# Fitting a nanobody to elongation factor P

This site on elongation factor P from Tieghemiomyces parasiticus poses a mixed chemical problem. Its strands and loops place leucines and valines among small polar side chains and several acidic ones. A binder has to cover the nonpolar patches while leaving nearby charges and backbone groups with either a partner or access to water.

Target sequence: MASFFLTHFRRALAASPQPAPQTTPGLRLAQTLRTYRTASGSLRAGNVIEYASAPWVVVRRELGGTGRGVGLVKMELRNAVTGQKKVERCKSDTEFEVLHLKSRPHEFLYTVDSTLHLMNPASLEEIEISADMLSGGPDMAKLVQDGMTLQVQSLEDDVPLLVHLPKSATYTVANVTPKASRAKGANLCPAELDNGVKVTVPDFVHPGDQVVIDLETRKYIARA

Starting nanobody (VHH): QVQLVESGGGLVQAGGSLRLSCAASGFTFSNAVMAWYRQAPGKEREWVAAIDLSDGDTRYADSVKGRFTISRDNAKNTVYLQMNSLKPEDTAVYYCNVFGRTPDRGLSFYWGQGTQVTVSA

This is the structural model for those sequences.
Amino acid sequence: MASFFLTHFRRALAASPQPAPQTTPGLRLAQTLRTYRTASGSLRAGNVIEYASAPWVVVRRELGGTGRGVGLVKMELRNAVTGQKKVERCKSDTEFEVLHLKSRPHEFLYTVDSTLHLMNPASLEEIEISADMLSGGPDMAKLVQDGMTLQVQSLEDDVPLLVHLPKSATYTVANVTPKASRAKGANLCPAELDNGVKVTVPDFVHPGDQVVIDLETRKYIARA
Amino acid sequence: QVQLVESGGGLVQAGGSLRLSCAASGFTFSNAVMAWYRQAPGKEREWVAAIDLSDGDTRYADSVKGRFTISRDNAKNTVYLQMNSLKPEDTAVYYCNVFGRTPDRGLSFYWGQGTQVTVSA
Repeated sequence: MASFFLTHFRRALAASPQPAPQTTPGLRLAQTLRTYRTASGSLRAGNVIEYASAPWVVVRRELGGTGRGVGLVKMELRNAVTGQKKVERCKSDTEFEVLHLKSRPHEFLYTVDSTLHLMNPASLEEIEISADMLSGGPDMAKLVQDGMTLQVQSLEDDVPLLVHLPKSATYTVANVTPKASRAKGANLCPAELDNGVKVTVPDFVHPGDQVVIDLETRKYIARA
Repeated sequence: QVQLVESGGGLVQAGGSLRLSCAASGFTFSNAVMAWYRQAPGKEREWVAAIDLSDGDTRYADSVKGRFTISRDNAKNTVYLQMNSLKPEDTAVYYCNVFGRTPDRGLSFYWGQGTQVTVSA
């Protein structure tokens, strides 16, 4: 009964199949990438930079240092192709080339192991995306829901490098810990969503309630 | 100028093996990321495996982990994809790709022309 949902996608019948670029055999034109330079202090999470001759995702960027002189930046980086992680520290005025990426919406279909299957709604073609490509890390896969639209950022529309969940989504609360947290001035309680994800919610939220969660910060926005 | 030439494709029965080669020229081999992609009929091009030539770090798509191995020979400026335990769903055109910097063109992204791999049931 449930299996018939997938049998009517005729993705092989996409209206405009795009064959591989047609070139003379043995000769390929170089494709110079569109980039712009910016200081590390201006980088944001989700930027993809050239670093050590590879594309690296800025996973998190923390500004530090004093109020005098050039500040310091701590960047958590992930190699967009190999997944290798690295922490780099530099002056806030150190420049990097930032890759210009195109973002295309894709509909989530299903997950097998650590692989998300998405569909481009314009072409009806499916792609497979590793959970490691999710902005915020592979644990973000627990937040993906049926019917969710993900933004796939690609190099030259050919090479997915980073996938974003929506800014917010609605979840059902499974548990709330109702203690007065160590709290001084905070009305927030630890909670667990029905997908196992831990969040904090206001003390008026109860198990069974639906809540809107900011997926970048994991913070409660509103009751649904 | 940068050239990537794939070879080693062909027809093989399920359970068989092939070794793809990608010979590269025109860039500094030790400071690039090279990868294999594949495109089956009716699908978008998908990533298979990659190697960061600066430190040898490798990564594989879940669908090929344990079956495929990416490796390199720096003396020959060549990257290999050893494909074992091939399945019919591995049938595709396999493309070599490089992300790297050249002295005369800056940061660039290059594709080879592709090599066909066909796995019969």

Residues are numbered sequentially along each chain, without an antibody numbering scheme. All structures and changes in binding are a computer model's predictions, and none is measured. Each mutant is made from, and compared with, the best design so far.

## 1. Arg101→Gly

With Arg101→Gly in CDR3, the nanobody is expected to be a much weaker binder. The arginine forms salt bridges with the target's Glu50 and Glu97, whereas the glycine mutant has no reliably predicted binding mode. Glycine removes both the positive charge and the reach needed to meet these acids, and it may also loosen the loop. Arg101 stays.

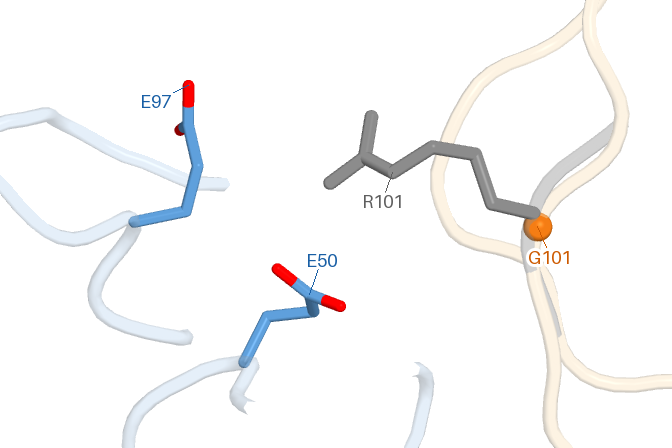
Arg101→Gly is shown with the target's Glu50 and Glu97, with the old side chain in gray, the new one in orange and target residues in blue. Here and below, any dashes link polar atoms that lie close in one sampled model; the text counts only contacts that most of the models share.

## 2. Ala50→Leu

Ala50→Leu, in CDR2, is expected to give a far weaker binder. The alanine's methyl group rests against the target's Val81, and with leucine the model cannot place the nanobody with confidence. Both side chains are nonpolar, so size is the likely difficulty: a close fit for a methyl group may leave no space for a branched chain. Ala50 is retained.

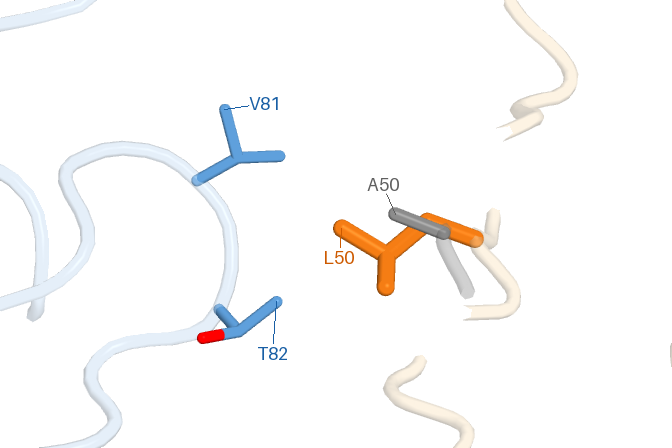
Ala50→Leu is shown beside the target's Val81 and Thr82.

## 3. Arg59→Gln

The CDR2 mutant Arg59→Gln is expected to be a weaker binder. Arg59 lies against the target's Thr82 and Gly83, hydrogen-bonds to its Ser130 and forms a salt bridge with its Asp132. Glutamine is shorter and neutral, so it cannot reproduce that whole arrangement. The mutant's predicted complex is too uncertain to show which loss matters, and the arginine is kept.

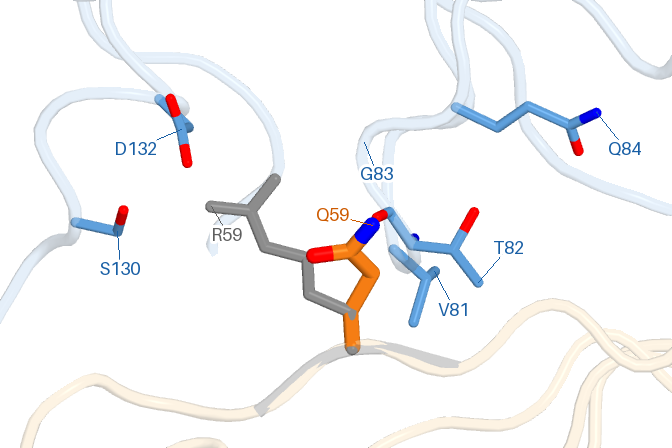
Arg59→Gln is laid onto the earlier design's pose, near the target's Thr82, Gly83, Ser130 and Asp132.

## 4. Asp55→Thr

Asp55→Thr, also in CDR2, is expected to make a stronger binder. The aspartate hydrogen-bonds to the target's Gln84, while the threonine has no persistent contact with the target. The nanobody shifts, bringing its framework Val5 against the target's Pro25.

Shedding a negative charge near an acidic surface could help, as could a change in loop shape, but the contacts do not establish the cause. Thr55 is carried forward in the best design so far.

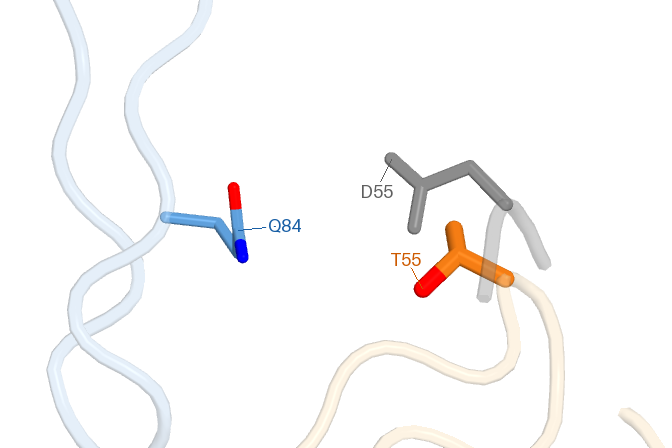
Asp55→Thr is shown with the target's Gln84.

## 5. Asp52→Asn

A weaker binder is expected from Asp52→Asn in CDR2. The aspartate accepts a hydrogen bond from the target's Asn79, but the similarly sized, neutral asparagine holds no lasting contact here. The complex rearranges, and the binder's Asp62 loses its hydrogen bond to the target's Thr115.

New packing appears from the binder's Phe99, Leu107 and Trp111, against the target's Glu50, Leu99 and Arg28 respectively. In this background it apparently fails to offset the lost polar contacts, so Asp52 stays.

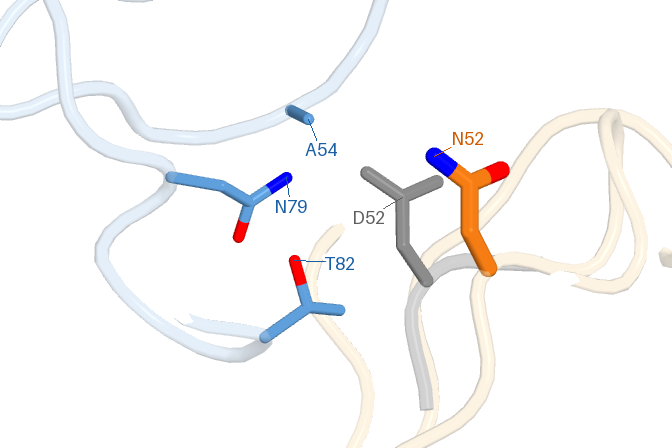
Asp52→Asn is shown among the target's Ala54, Asn79 and Thr82.

## 6. Ala50→Leu

Ala50→Leu, now in the Thr55 background, is again expected to be a much weaker binder. Alanine still sits against the target's Val81, and leucine again leaves the model without a dependable complex. The repeat supports the inference that space is tight here, and alanine is kept.

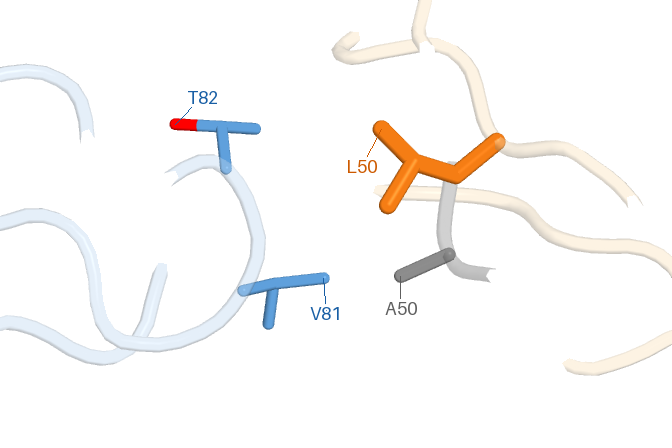
Ala50→Leu in the Thr55 background is shown with the target's Val81 and Thr82.

## 7. Phe99→Tyr, Arg105→Tyr and Ser108→Trp

Together, the CDR3 mutations Phe99→Tyr, Arg105→Tyr and Ser108→Trp are expected to yield a weaker binder. The binder's Phe99 nestles among the target's Leu33, Ser53, Ala54, Pro55, Leu99 and Leu155, and tyrosine keeps all of these except Leu99. Positions 105 and 108 only graze the target around Thr32, both before and after mutation.

As the nanobody moves, its Trp111 gains a hydrogen bond to the target's Asp158. However, its Val5 leaves the target's Pro25, and its Asn31 loses a backbone hydrogen bond to the target's Ser53. The added aromatic bulk seems to buy little packing, although no single mutation can be blamed. None is kept.

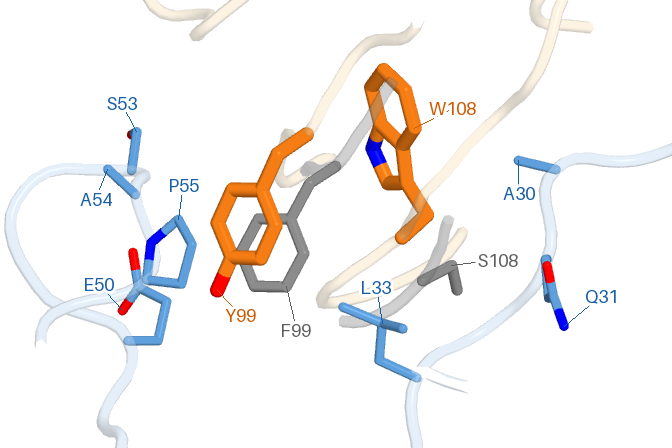
Phe99→Tyr and Ser108→Trp are shown near the target's Gln31, Leu33, Ser53, Ala54 and Pro55.

## 8. Ser108→Pro

Ser108→Pro in CDR3 is expected to produce a far weaker binder. The serine only brushes the target's Gln31, Thr32 and Leu33, yet the proline mutant has no trustworthy predicted complex.

The neighbours suggest a reason. The binder's Leu107 and Phe109 pair backbone to backbone with the target's Leu33 and Gln31. Proline restricts backbone angles and lacks an amide hydrogen, so it could distort this strand-like segment. Ser108 remains.

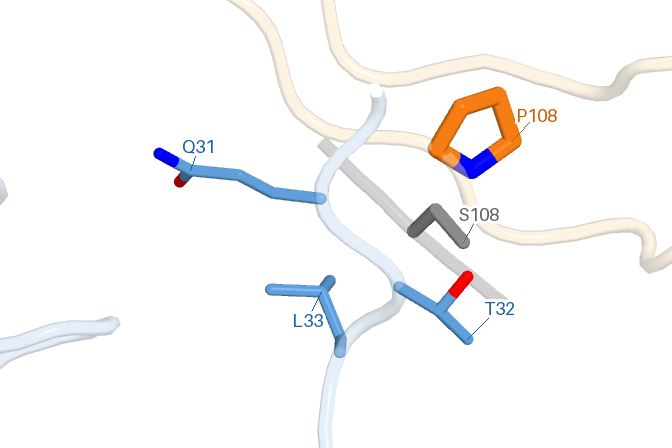
Ser108→Pro is shown alongside the target's Gln31, Thr32 and Leu33.

## 9. Arg59→Ser

The CDR2 mutant Arg59→Ser is expected to bind about as well as the best design so far. Arginine here packs against the target's Val81 and Thr82 and pairs with its Asp132. Serine gives up the salt bridge but still touches Thr82 and hydrogen-bonds to its backbone.

The nanobody also shifts. Its framework Gly42 and Lys43 meet the target's Glu126, and its Glu44 hydrogen-bonds to the target's His106, while its Val5 and Asp62 lose their contacts. The salt bridge thus appears dispensable when other contacts compensate, so lost charge alone may not explain the glutamine mutant. With no predicted gain, Arg59 stays.

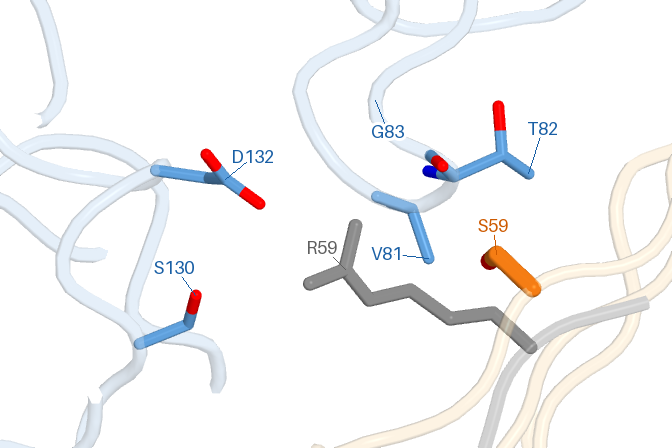
Arg59→Ser is shown with the target's Val81, Thr82 and Asp132.

## 10. Phe109→Asn

Phe109→Asn in CDR3 is expected to give a stronger binder. Phenylalanine packs against the target's Gln31, Leu33 and Leu155. Asparagine retains the Leu33 packing and the backbone hydrogen bond to Gln31.

In the shifted complex, the binder's Gly42 pairs backbone to backbone with the target's Glu126, and its Glu44 packs against and hydrogen-bonds to the target's His106. The binder's Val5 leaves the target's Pro25. A smaller polar side chain may let the nanobody settle more favorably, though similar framework contacts bring no net gain with Ser59. Asn109 joins Thr55 in the best design so far.

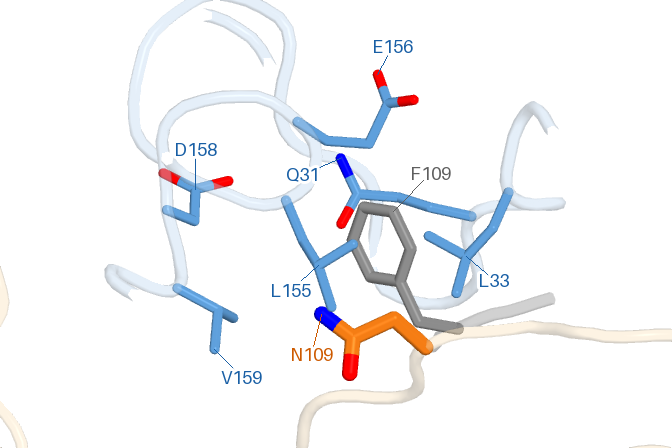
Phe109→Asn is shown near the target's Gln31, Leu33 and Leu155.

## 11. Asp52→Asn

In the Asn109 background, Asp52→Asn is expected to make a much weaker binder. The aspartate now makes only glancing contact with the target's Asn79, Thr82 and Gln84, yet with asparagine the model finds no convincing placement. Such light contacts do not explain so large an effect. Asp52 is retained.

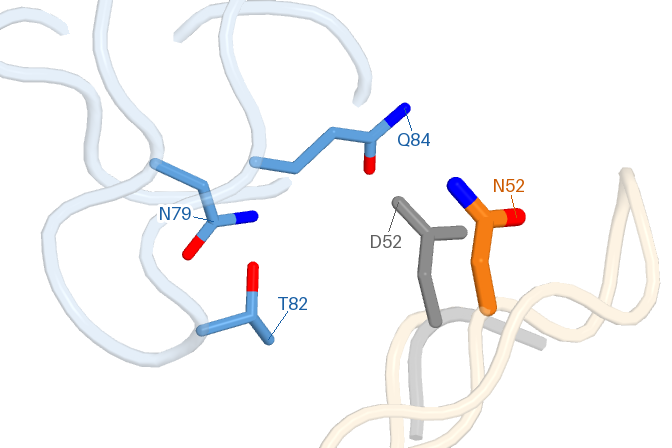
Asp52→Asn in the Asn109 background is shown with the target's Asn79, Thr82 and Gln84.

## 12. Asp52→Asn, Gly100→Val and Asp104→Gly

Combining Asp52→Asn in CDR2 with Gly100→Val and Asp104→Gly in CDR3 is expected to give a stronger binder. Asn52 hydrogen-bonds to the target's Gln84, which the aspartate only skims. Positions 100 and 104 have no sustained target contact in either form.

The binder's Ala50, Phe99 and Leu107 gain packing against the target's Thr82, Val81 and Ser53 respectively. Meanwhile, its Asn31, Val33 and Asp57 lose contacts with the target's Ser53, Ala54 and Gln84.

Because Asn52 alone is unfavorable in this same background, the gain appears to need at least one of the CDR3 mutations. These may reshape the loop or help by removing negative charge, but their contributions cannot be separated. All three are carried forward.

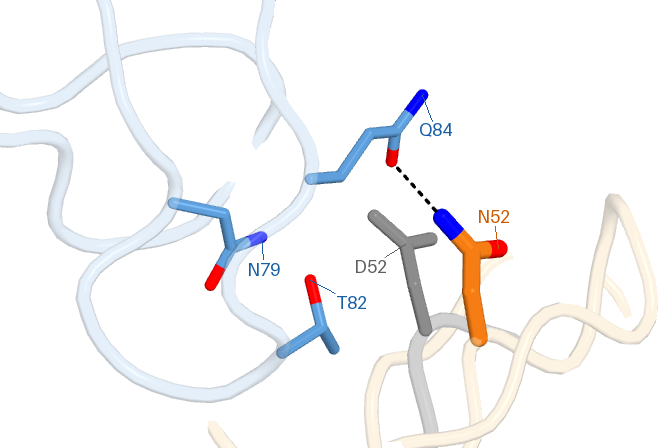
Asp52→Asn in the triple mutant is shown with the target's Asn79, Thr82 and Gln84.

## 13. Ser108→Thr

A stronger binder is expected from Ser108→Thr in CDR3. By now the serine hydrogen-bonds to the target's Thr32. Threonine preserves that bond and adds packing against the target's Ala30, Gln31 and Thr32.

Its extra methyl group plausibly fills a little space without sacrificing the hydroxyl. Threonine also favors extended backbones, which should suit the segment that proline may distort. Thr108 enters the best design so far.

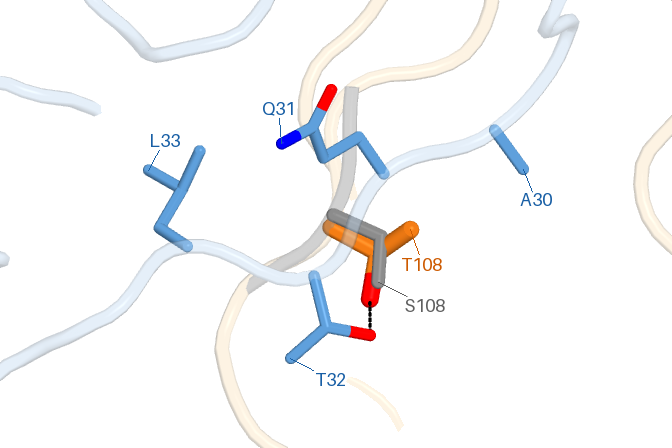
Ser108→Thr is shown against the target's Ala30, Gln31, Thr32 and Leu33.

## 14. Val33→Leu, Arg59→Asp and Phe99→Asn

The mutant carrying Val33→Leu in CDR1, Arg59→Asp in CDR2 and Phe99→Asn in CDR3 is expected to be a far weaker binder. Beforehand, Val33 lightly touches the target's Asn79, Val81 and Thr82. Arg59 engages the target's Thr82, Gly83 and Asp132, while Phe99 packs among its Leu33, Pro55, Val81 and Leu155.

No reliable complex is predicted for the mutant. Aspartate could repel the target's Asp132, asparagine would leave a nonpolar patch poorly covered, and leucine might crowd the target's loop. Any of these could contribute, and none of the mutations is kept.

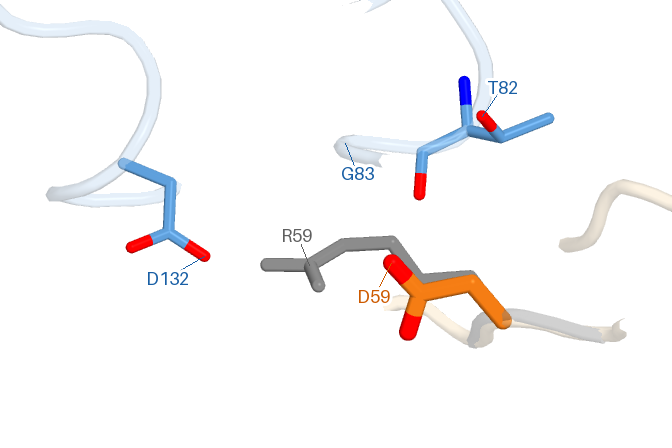
Arg59→Asp is laid onto the earlier design's pose, beside the target's Thr82, Gly83 and Asp132.

## The resulting design

The best design overall is mutant 13, which carries Asp52→Asn, Asp55→Thr, Gly100→Val, Asp104→Gly, Ser108→Thr and Phe109→Asn. It is expected to be a much stronger binder than the starting nanobody, and its interface is predicted with confidence.

Final sequence: QVQLVESGGGLVQAGGSLRLSCAASGFTFSNAVMAWYRQAPGKEREWVAAINLSTGDTRYADSVKGRFTISRDNAKNTVYLQMNSLKPEDTAVYYCNVFVRTPGRGLTNYWGQGTQVTVSA

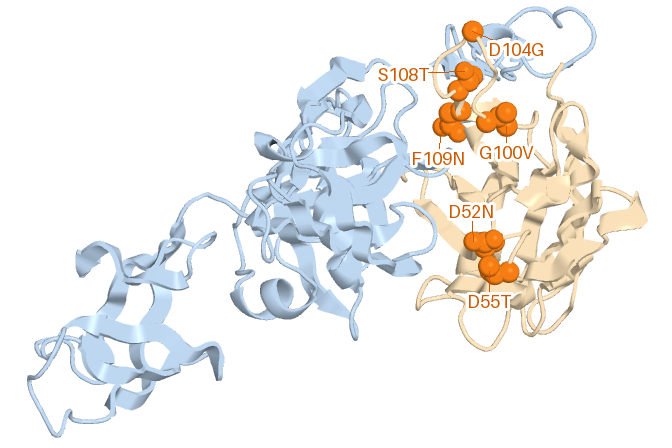
The whole final complex is shown with the target in pale blue, the binder in pale orange and side chains that differ from the start as orange spheres.

## What this target wants from a binder

The predictions favor a CDR3 that runs along the target's strand, with binder residues 107, 109 and 111 pairing backbone to backbone with the target's Leu33, Gln31 and Leu29. Within this segment, position 108 suits threonine, which both packs and hydrogen-bonds. Position 109 suits a compact polar asparagine, which reaches the target's Asp157 in the final model. Nearby, the binder's Phe99 covers a nonpolar patch, and its Arg101 supplies a long, positive partner for the target's Glu50.

In CDR2, the models prefer a small alanine at 50 against the target's Val81, and threonine over aspartate at 55. Arginine or serine can serve at 59, both contacting the target's Thr82. Asparagine at 52 is favored only in the company of Val100 and Gly104. Framework residues 42 to 46 extend the interface, mainly around the target's His106 and Glu126 to Glu128, though they are not mutated here.

The predictions argue against leucine at 50, glutamine at 59, glycine at 101, proline at 108 and asparagine at 52 on its own. Added aromatic bulk in CDR3, an acid at 59 and a small polar residue at 99 also look unpromising, but that evidence comes only from combined mutations.